Mutating a minibinder against Thermoprotei cytidylate kinase

The target is cytidylate kinase from Thermoprotei, possibly a single domain of it: MERGRGPVIAVSGSPGSGKTTYARYLSEKLGLRFISGGKVFRELAREKGLSLIELNKLASVDPRIDIELERKLLDEAMKGNVVIESHLAGWTLRGVADVLIYVKASLKSRLERISKRENRLIDDVLMETSWREAIEANRFLSLYAIDITDLTHFDIVLDTTYLSEEEAKELLFSLTRAILKKRLMTS

The starting binder: MTEEQKKYVKGFPEVLDATLEILDKHGEKYLPAIAKKAAELAEKQKNGMPAEDVMEKLAEFLKSLL

The two are predicted to dock like this:
Amino acid sequence: MERGRGPVIAVSGSPGSGKTTYARYLSEKLGLRFISGGKVFRELAREKGLSLIELNKLASVDPRIDIELERKLLDEAMKGNVVIESHLAGWTLRGVADVLIYVKASLKSRLERISKRENRLIDDVLMETSWREAIEANRFLSLYAIDITDLTHFDIVLDTTYLSEEEAKELLFSLTRAILKKRLMTS
Amino acid sequence: MTEEQKKYVKGFPEVLDATLEILDKHGEKYLPAIAKKAAELAEKQKNGMPAEDVMEKLAEFLKSLL
């Protein structure tokens, strides 16, 4: 299997960390395709003839759904010239991506952002987020031998708790551009 | 790509594909065995085994269950 031409950037982070905003920004600044886990999940639902609600329910009990999602994201990354954003891309695209980015923020910050964005009570967001993260962590360890609490292989780990959106964007673009320049071989 | 990157890119898709095929053929019968092997390899990774070798060995194990 050969990877296509052009840079591949993987952006991961906890829910509410801002990872989608930053990944989209990078794709725009670098002129790359943008693929999110959410977009691929919606495409998978359409392929199976299910609503998003139905697919989410199925994924909670059937490990095939998440495996198919990860396979589709990997296939898109193999085409090159792309920013892939998902909770798990930093691990699943290890070896494919030219730059691996993890975006984090404090739990309090993340819950507040999700609560506001989805117009939901913070306690409900906490319960759902914790449950979903635990399921994903267990599945990754049990099926792939991947410990998603281990961030040591990431090229960039950015805590955005005390950064403005503009500050985080500028830092990520600067660092990403610098790493790409060295890794894609400039004379 | 480095040789390590090439090895990981070969191994991880094989893990995904083999796991799907095991689930299709055998349901959840082998999930406990897979989890045991995965835990062993994760421990070896903590002790210095490269991630690409972990993926290769996991893929080999999964294929033996097909």
């Amino acid at each position: 299997m050969e990877r296509g031409r052009g840079p591949v950037i993987a952006v991961s982070g906890s829910p509410g960390s801002g990872k989608t905003t930053y990944a989209r920004y990078l794709s725009e600044k670098l002129g790359l395709r943008f693929i999110s886990g959410g977009k691929v999940f919606r495409e998978l639902a359409r392929e199976k003839g299910l609503s998003l609600i139905e697919l989410n329910k199925l994924a909670s009990v059937d490990p095939r759904i998440d495996i198919e999602l990860e396979r589709k994201l990997l296939d898109e990354a193999m085409k090159g010239n792309v920013v892939i954003e998902s909770h798990l891309a930093g691990w699943t695209l290890r070896g494919v991506a030219d730059v691996l980015i993890y975006v984090k923020a404090s739990l309090k910050s993340r819950l507040e952002r999700i609560s506001k964005r989805e117009n939901r009570l913070i306690d409900d967001v906490l319960m759902e987020t914790s449950w979903r993260e635990a399921i994903e962590a267990n599945r990754f360890l049990s099926l792939y031998a991947i410990d998603i609490t281990d961030l040591t292989h990431f090229d960039i780990v950015l805590d955005t708790t005390y950064l403005s959106e503009e500050e985080a964007k500028e830092l990520l673009f600067s660092l990403t551009r610098a790493i790409l320049k060295k890794r894609l071989m400039t004379s | 790509m480095t040789e390590e990157q090439k090895k990981y890119v070969k191994g991880f898709p094989e893990v995904l594909d083999a796991t799907l095929e095991i689930l299709d053929k055998h349901g959840e019968k082998y999930l406990p065995a897979i989890a045991k092997k995965a835990a062993e390899l994760a421990e070896k990774q903590k002790n210095g085994m490269p991630a690409e070798d972990v993926m290769e060995k996991l893929a080999e194990f999964l294929k033996s269950l097909l």

Every structure and every effect on binding described here comes from computation, not from measurement.

Trial 1. The mutation is L16->P, in the binder's first helix, where the leucine nestles among I67, E70, R71 and Y144 of the target. The variant is far less likely to bind, by the model, and the starting sequence remains the working design. The model cannot place the variant reliably, so there are no new contacts to read. Proline has no backbone NH to donate and its ring restricts the chain, so it probably distorts this helix in the middle of its binding face.

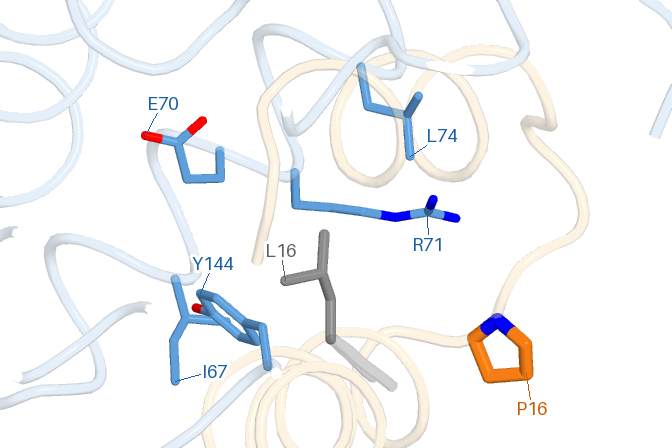
L16->P overlaid on the earlier design's pose near target I67, E70, R71, L74 and Y144, with the old side chain in gray, the new one in orange and target residues in blue. Throughout, dashed lines are the polar contacts of just the one model drawn; the text follows the consensus of the predictions, so the two can differ.

Trial 2. In the second helix, A42 rests its methyl group against the target's A145, and A42->G removes that group. The modelled interface deteriorates, so the alanine stays. G42 only grazes A145. The likely cost is the loss of a small, close nonpolar contact, perhaps compounded by glycine's flexibility, which makes a helix harder to hold in shape.

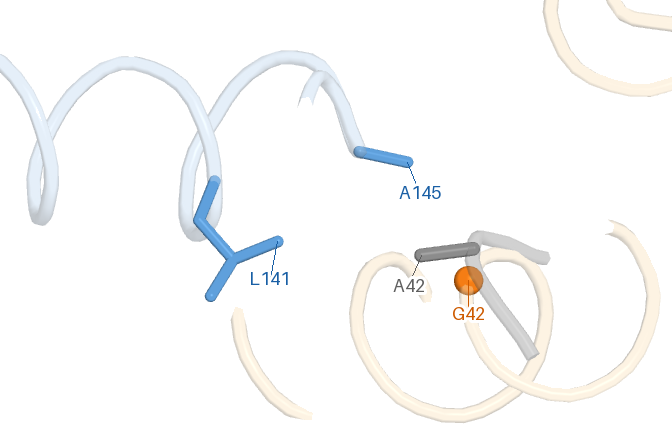
A42->G with target residues L141 and A145.

Trial 3. One turn earlier, A38 lies against target S142 and A145, and A38->W replaces it with the largest side chain available. This is predicted to destabilize the complex severely and is dropped. No trustworthy binding arrangement emerges for the variant. Since a methyl group is already enough to reach the target here, an indole ring probably has nowhere to go without forcing the surfaces apart.

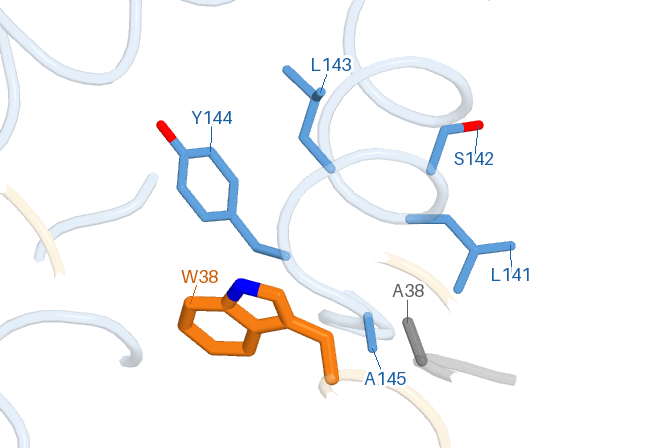
A38->W beside the target stretch from L141 to A145.

Trial 4. Next door is A39, which has no lasting contact with the target, and the mutation is A39->K. The result is a large predicted gain, and this variant becomes the working design. K39 now lies against the target's L141. Lysine is more than a charge: its long hydrocarbon stem can cover a nonpolar neighbor while the amino group stays near water or polar partners. That extra reach plausibly extends the interface to a surface that alanine is too short to use.

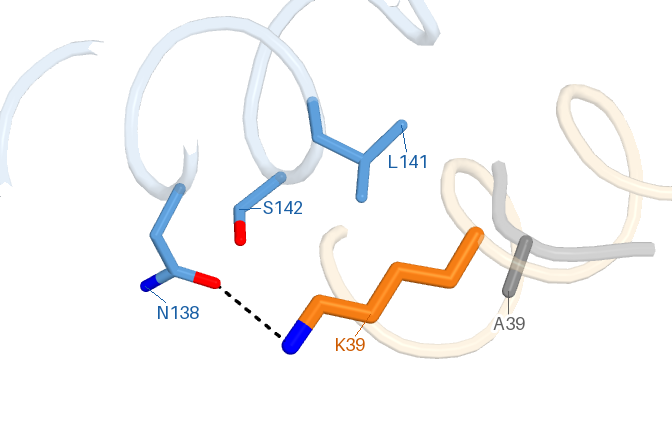
A39->K with target residues N138, L141 and S142.

Trial 5. Back on the first helix, F12->D exchanges an aromatic ring that sits against target T92 and Y144 for a short acidic group. The binder is predicted to bind much more weakly, so F12 is retained. The model finds no convincing way to dock this variant. Aspartate cannot supply the ring's broad nonpolar surface, and burying its charge would mean stripping away water with little in return. Either effect could account for the loss.

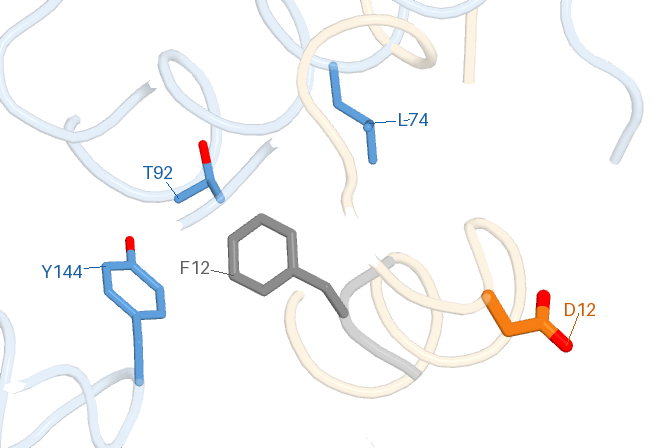
F12->D overlaid on the earlier design's pose, with target residues L74, T92 and Y144.

Trial 6. The binder's P13, also in the first helix, leans on the target's L74, and this trial makes P13->A. The modelled interface improves, and A13 joins K39 in the working design. The alanine only brushes M1, R71 and L74 of the target, so closer packing does not explain the gain. A more likely cause is the backbone: replacing proline restores an NH group and may let the helix adopt a more regular shape between F12 and L16.

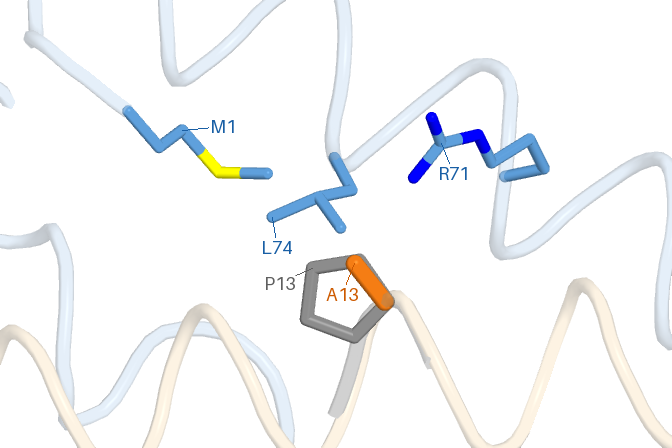
P13->A with target residues M1, R71 and L74.

Trial 7. E28->I changes a glutamate in the second helix that just skims the target's V61 and P63. Predicted binding is essentially unchanged, and the working design keeps its glutamate. I28 makes no persistent contact with the target. The position appears to be on the rim of the interface, where having nonpolar target residues nearby is not enough to make a hydrophobic side chain useful.

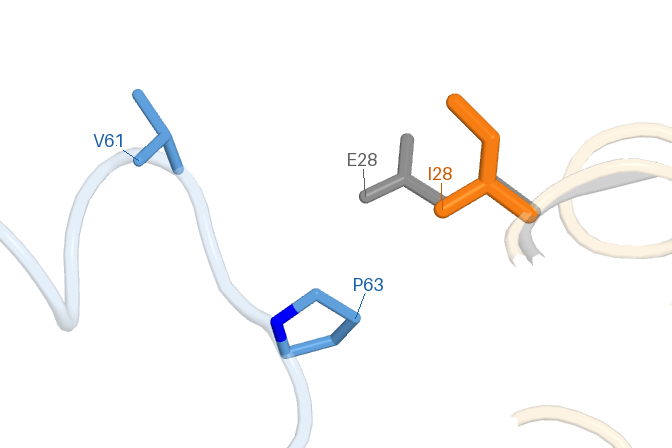
E28->I with target residues V61 and P63.

Trial 8. Toward the end of the first helix, L23 sits against target P63 and R64, and L23->I swaps it for its isomer. By the model, the variant is about as likely to bind as the working design, which stays as it is. I23 meets the same target residues. This spot seems to accept a medium-sized aliphatic group with either branching pattern.

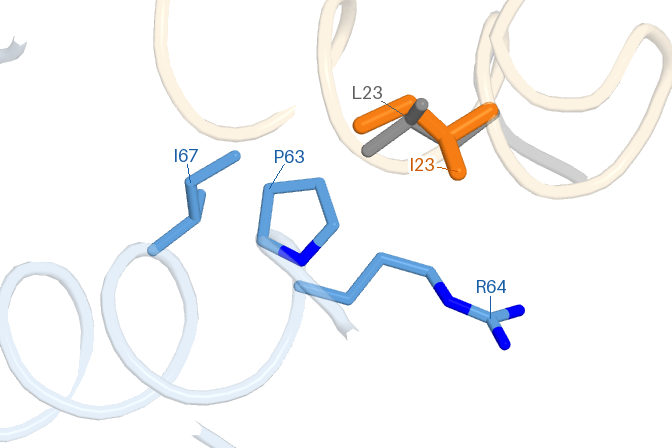
L23->I with target residues P63, R64 and I67.

Trial 9. The reverse swap, I34->L, is made in the second helix, where the isoleucine has only a glancing contact with the target's S142. There is no clear predicted gain or loss, and I34 remains. The leucine does settle against the target's L143. That is a chemically reasonable pairing, but it evidently adds too little to matter, or is offset by something the contacts do not show.

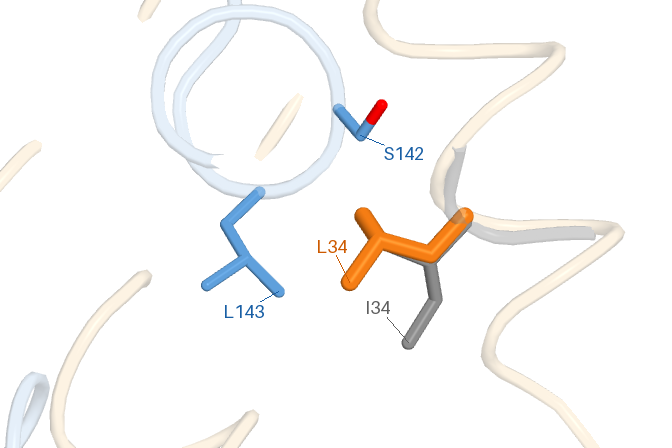
I34->L with target residues S142 and L143.

Trial 10. L16->V returns to the leucine surrounded by target I67, E70, R71 and Y144. The modelled interface holds about level, and the mutation is not adopted. The shorter valine keeps I67 and R71 but no longer reaches E70 or Y144. Meanwhile the binder's F12 comes against target L74 and its E28 against target P63, which may compensate. That valine is tolerated supports the reading of trial 1: proline's damage probably comes from its effect on the backbone more than from its smaller size.

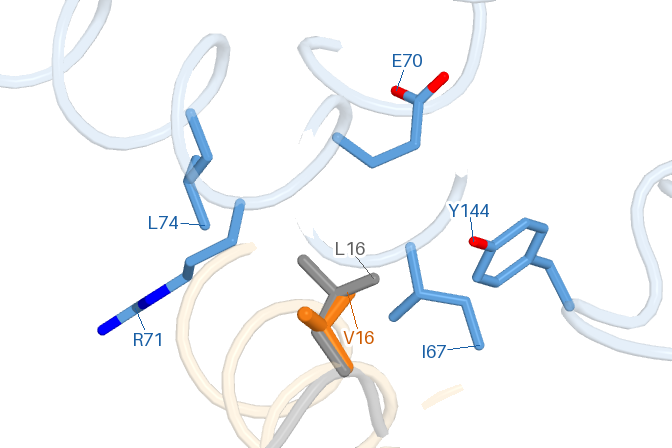
L16->V with target residues I67, E70, R71, L74 and Y144.

Trial 11. E28->Y puts an aromatic ring in place of the glutamate that skims target V61 and P63. The complex is predicted to be about as stable as before, so E28 stays. Y28 does lie against P63, and aromatic rings often pair well with proline. Still, glutamate, isoleucine and tyrosine all fare alike here, which suggests that the interface depends little on this position.

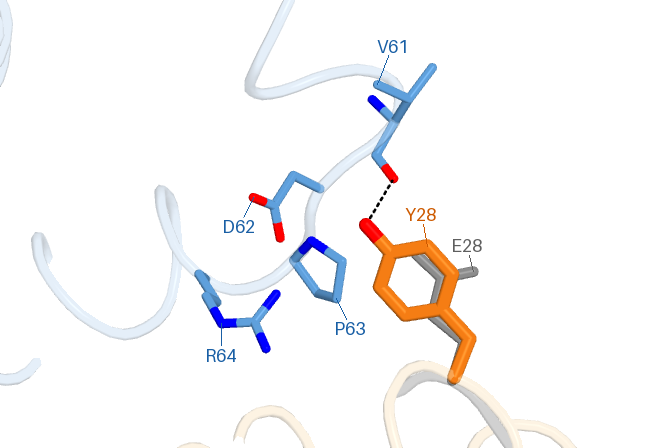
E28->Y with target residues V61, D62, P63 and R64.

Trial 12. Near the binder's N-terminus, Q5 rests on G95 in a target loop, and the mutation is Q5->K. The model sees little difference in the likelihood of binding, and the working design keeps Q5. The lysine preserves the G95 contact and adds a hydrogen bond to the backbone of the target's A97. A bond like this may be worth little if it is exposed, since both partners could otherwise bond to water.

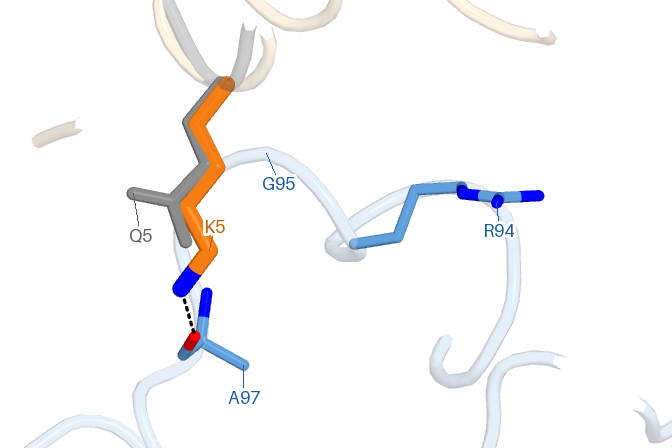
Q5->K with target residues R94, G95 and A97.

Trial 13. A13->S adds a hydroxyl to the alanine introduced in trial 6, which lightly touches target M1, R71 and L74. The variant is predicted to bind neither more tightly nor more weakly to any clear degree, and A13 is kept. S13 hydrogen bonds with the target's R71 through both side chain and backbone. Elsewhere, binder F12 picks up target L74 while binder V9 loses target V96, so these changes may cancel out. The similar showing of serine and alanine fits the idea that the earlier gain comes from removing proline.

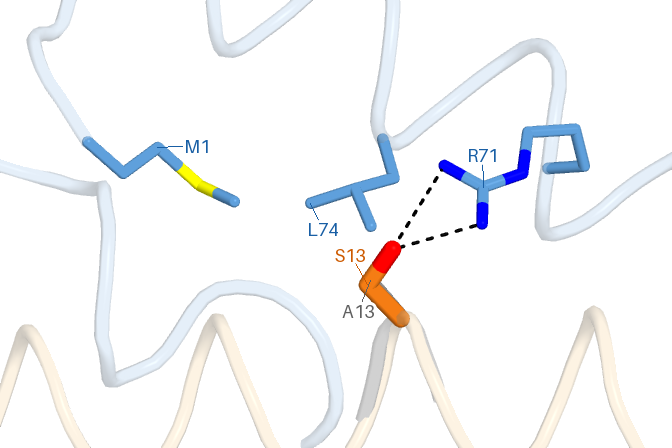
A13->S with target residues M1, R71 and L74.

Trial 14. Late in the second helix, K46 makes only faint contact with the target's D147, and this trial tests K46->H. The modelled interface neither improves nor deteriorates appreciably, leaving the working design unchanged. Histidine, which is shorter and mostly uncharged at neutral pH, has no regular partner on the target. The lysine's loose approach to D147 presumably contributes little to begin with.

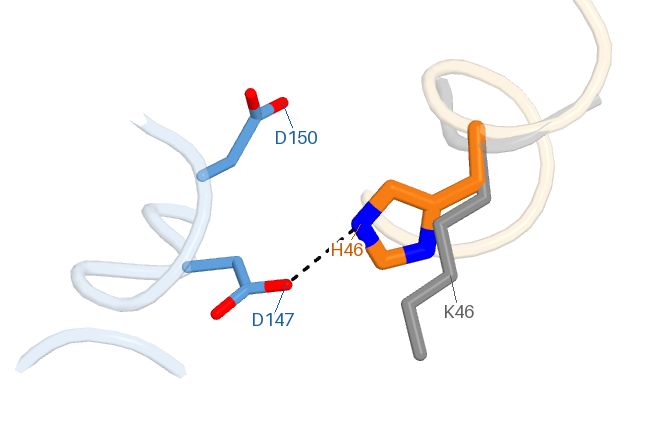
K46->H with target residues D147 and D150.

Trial 15. K46->R replaces the same lysine, on the fringe of target D147, with another positively charged residue. The predicted effect on binding is negligible, and K46 stays. R46 does form a salt bridge with D147, a natural pairing for its guanidinium group. With histidine, lysine and arginine all comparable, the likely explanation is that this edge is open to water, which screens the charges, and that fixing a flexible side chain in place offsets what attraction remains.

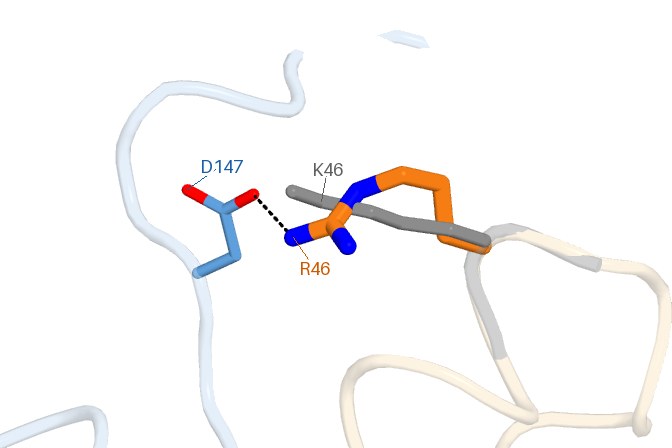
K46->R with target residue D147.

The best design overall carries P13->A/A39->K and is far more likely to bind than the starting sequence, by the model: MTEEQKKYVKGFAEVLDATLEILDKHGEKYLPAIAKKAKELAEKQKNGMPAEDVMEKLAEFLKSLL

Its interface is predicted with confidence, and in this complex K39 both lies against target L141 and hydrogen bonds to target N138.

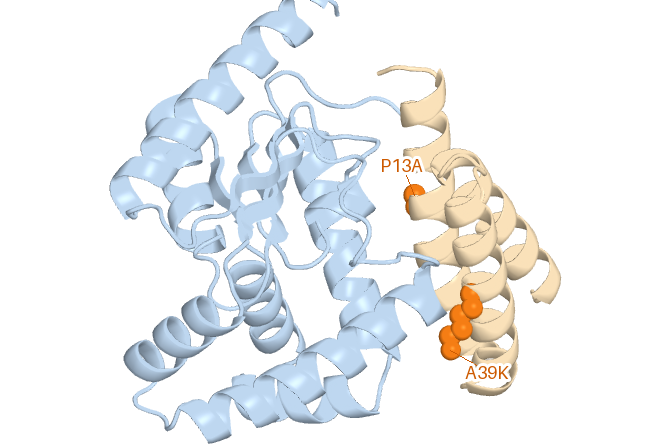
The whole final complex, with the target in pale blue, the binder in pale orange and the side chains that differ from the start as orange spheres.

For this target, the predictions favor a regular first helix with a largely nonpolar binding face. Binder F12 covers target T92 and Y144, and L16 sits among target I67, E70, R71 and Y144, while T19, L20 and L23 continue along the target's P63, R64 and I67. Keep a large nonpolar group at 12 and aliphatic groups at 16 and 23, where valine and isoleucine, respectively, are tolerated. Position 13 suits a small residue such as alanine or serine.

Other contacts persist from the starting model to the final one, though no trial tests their importance. Binder D17 and D24 form salt bridges with target R71 and R64. Binder Y8 hydrogen bonds to the backbone of target W91, and V9 meets target M78, G95 and V96. From the third helix, A51 and L58 reach target R94 and Y144.

On the second helix, the predictions favor alanines at 38 and 42, close against the target's S142 to A145 stretch, and a long side chain at 39, where lysine reaches target L141 and N138. They argue against proline at 13 or 16, aspartate at 12, tryptophan-sized bulk at 38 and glycine at 42. The extra contacts tried at binder positions 5, 28, 34 and 46 bring no clear predicted gain, even when they include a new hydrogen bond or salt bridge.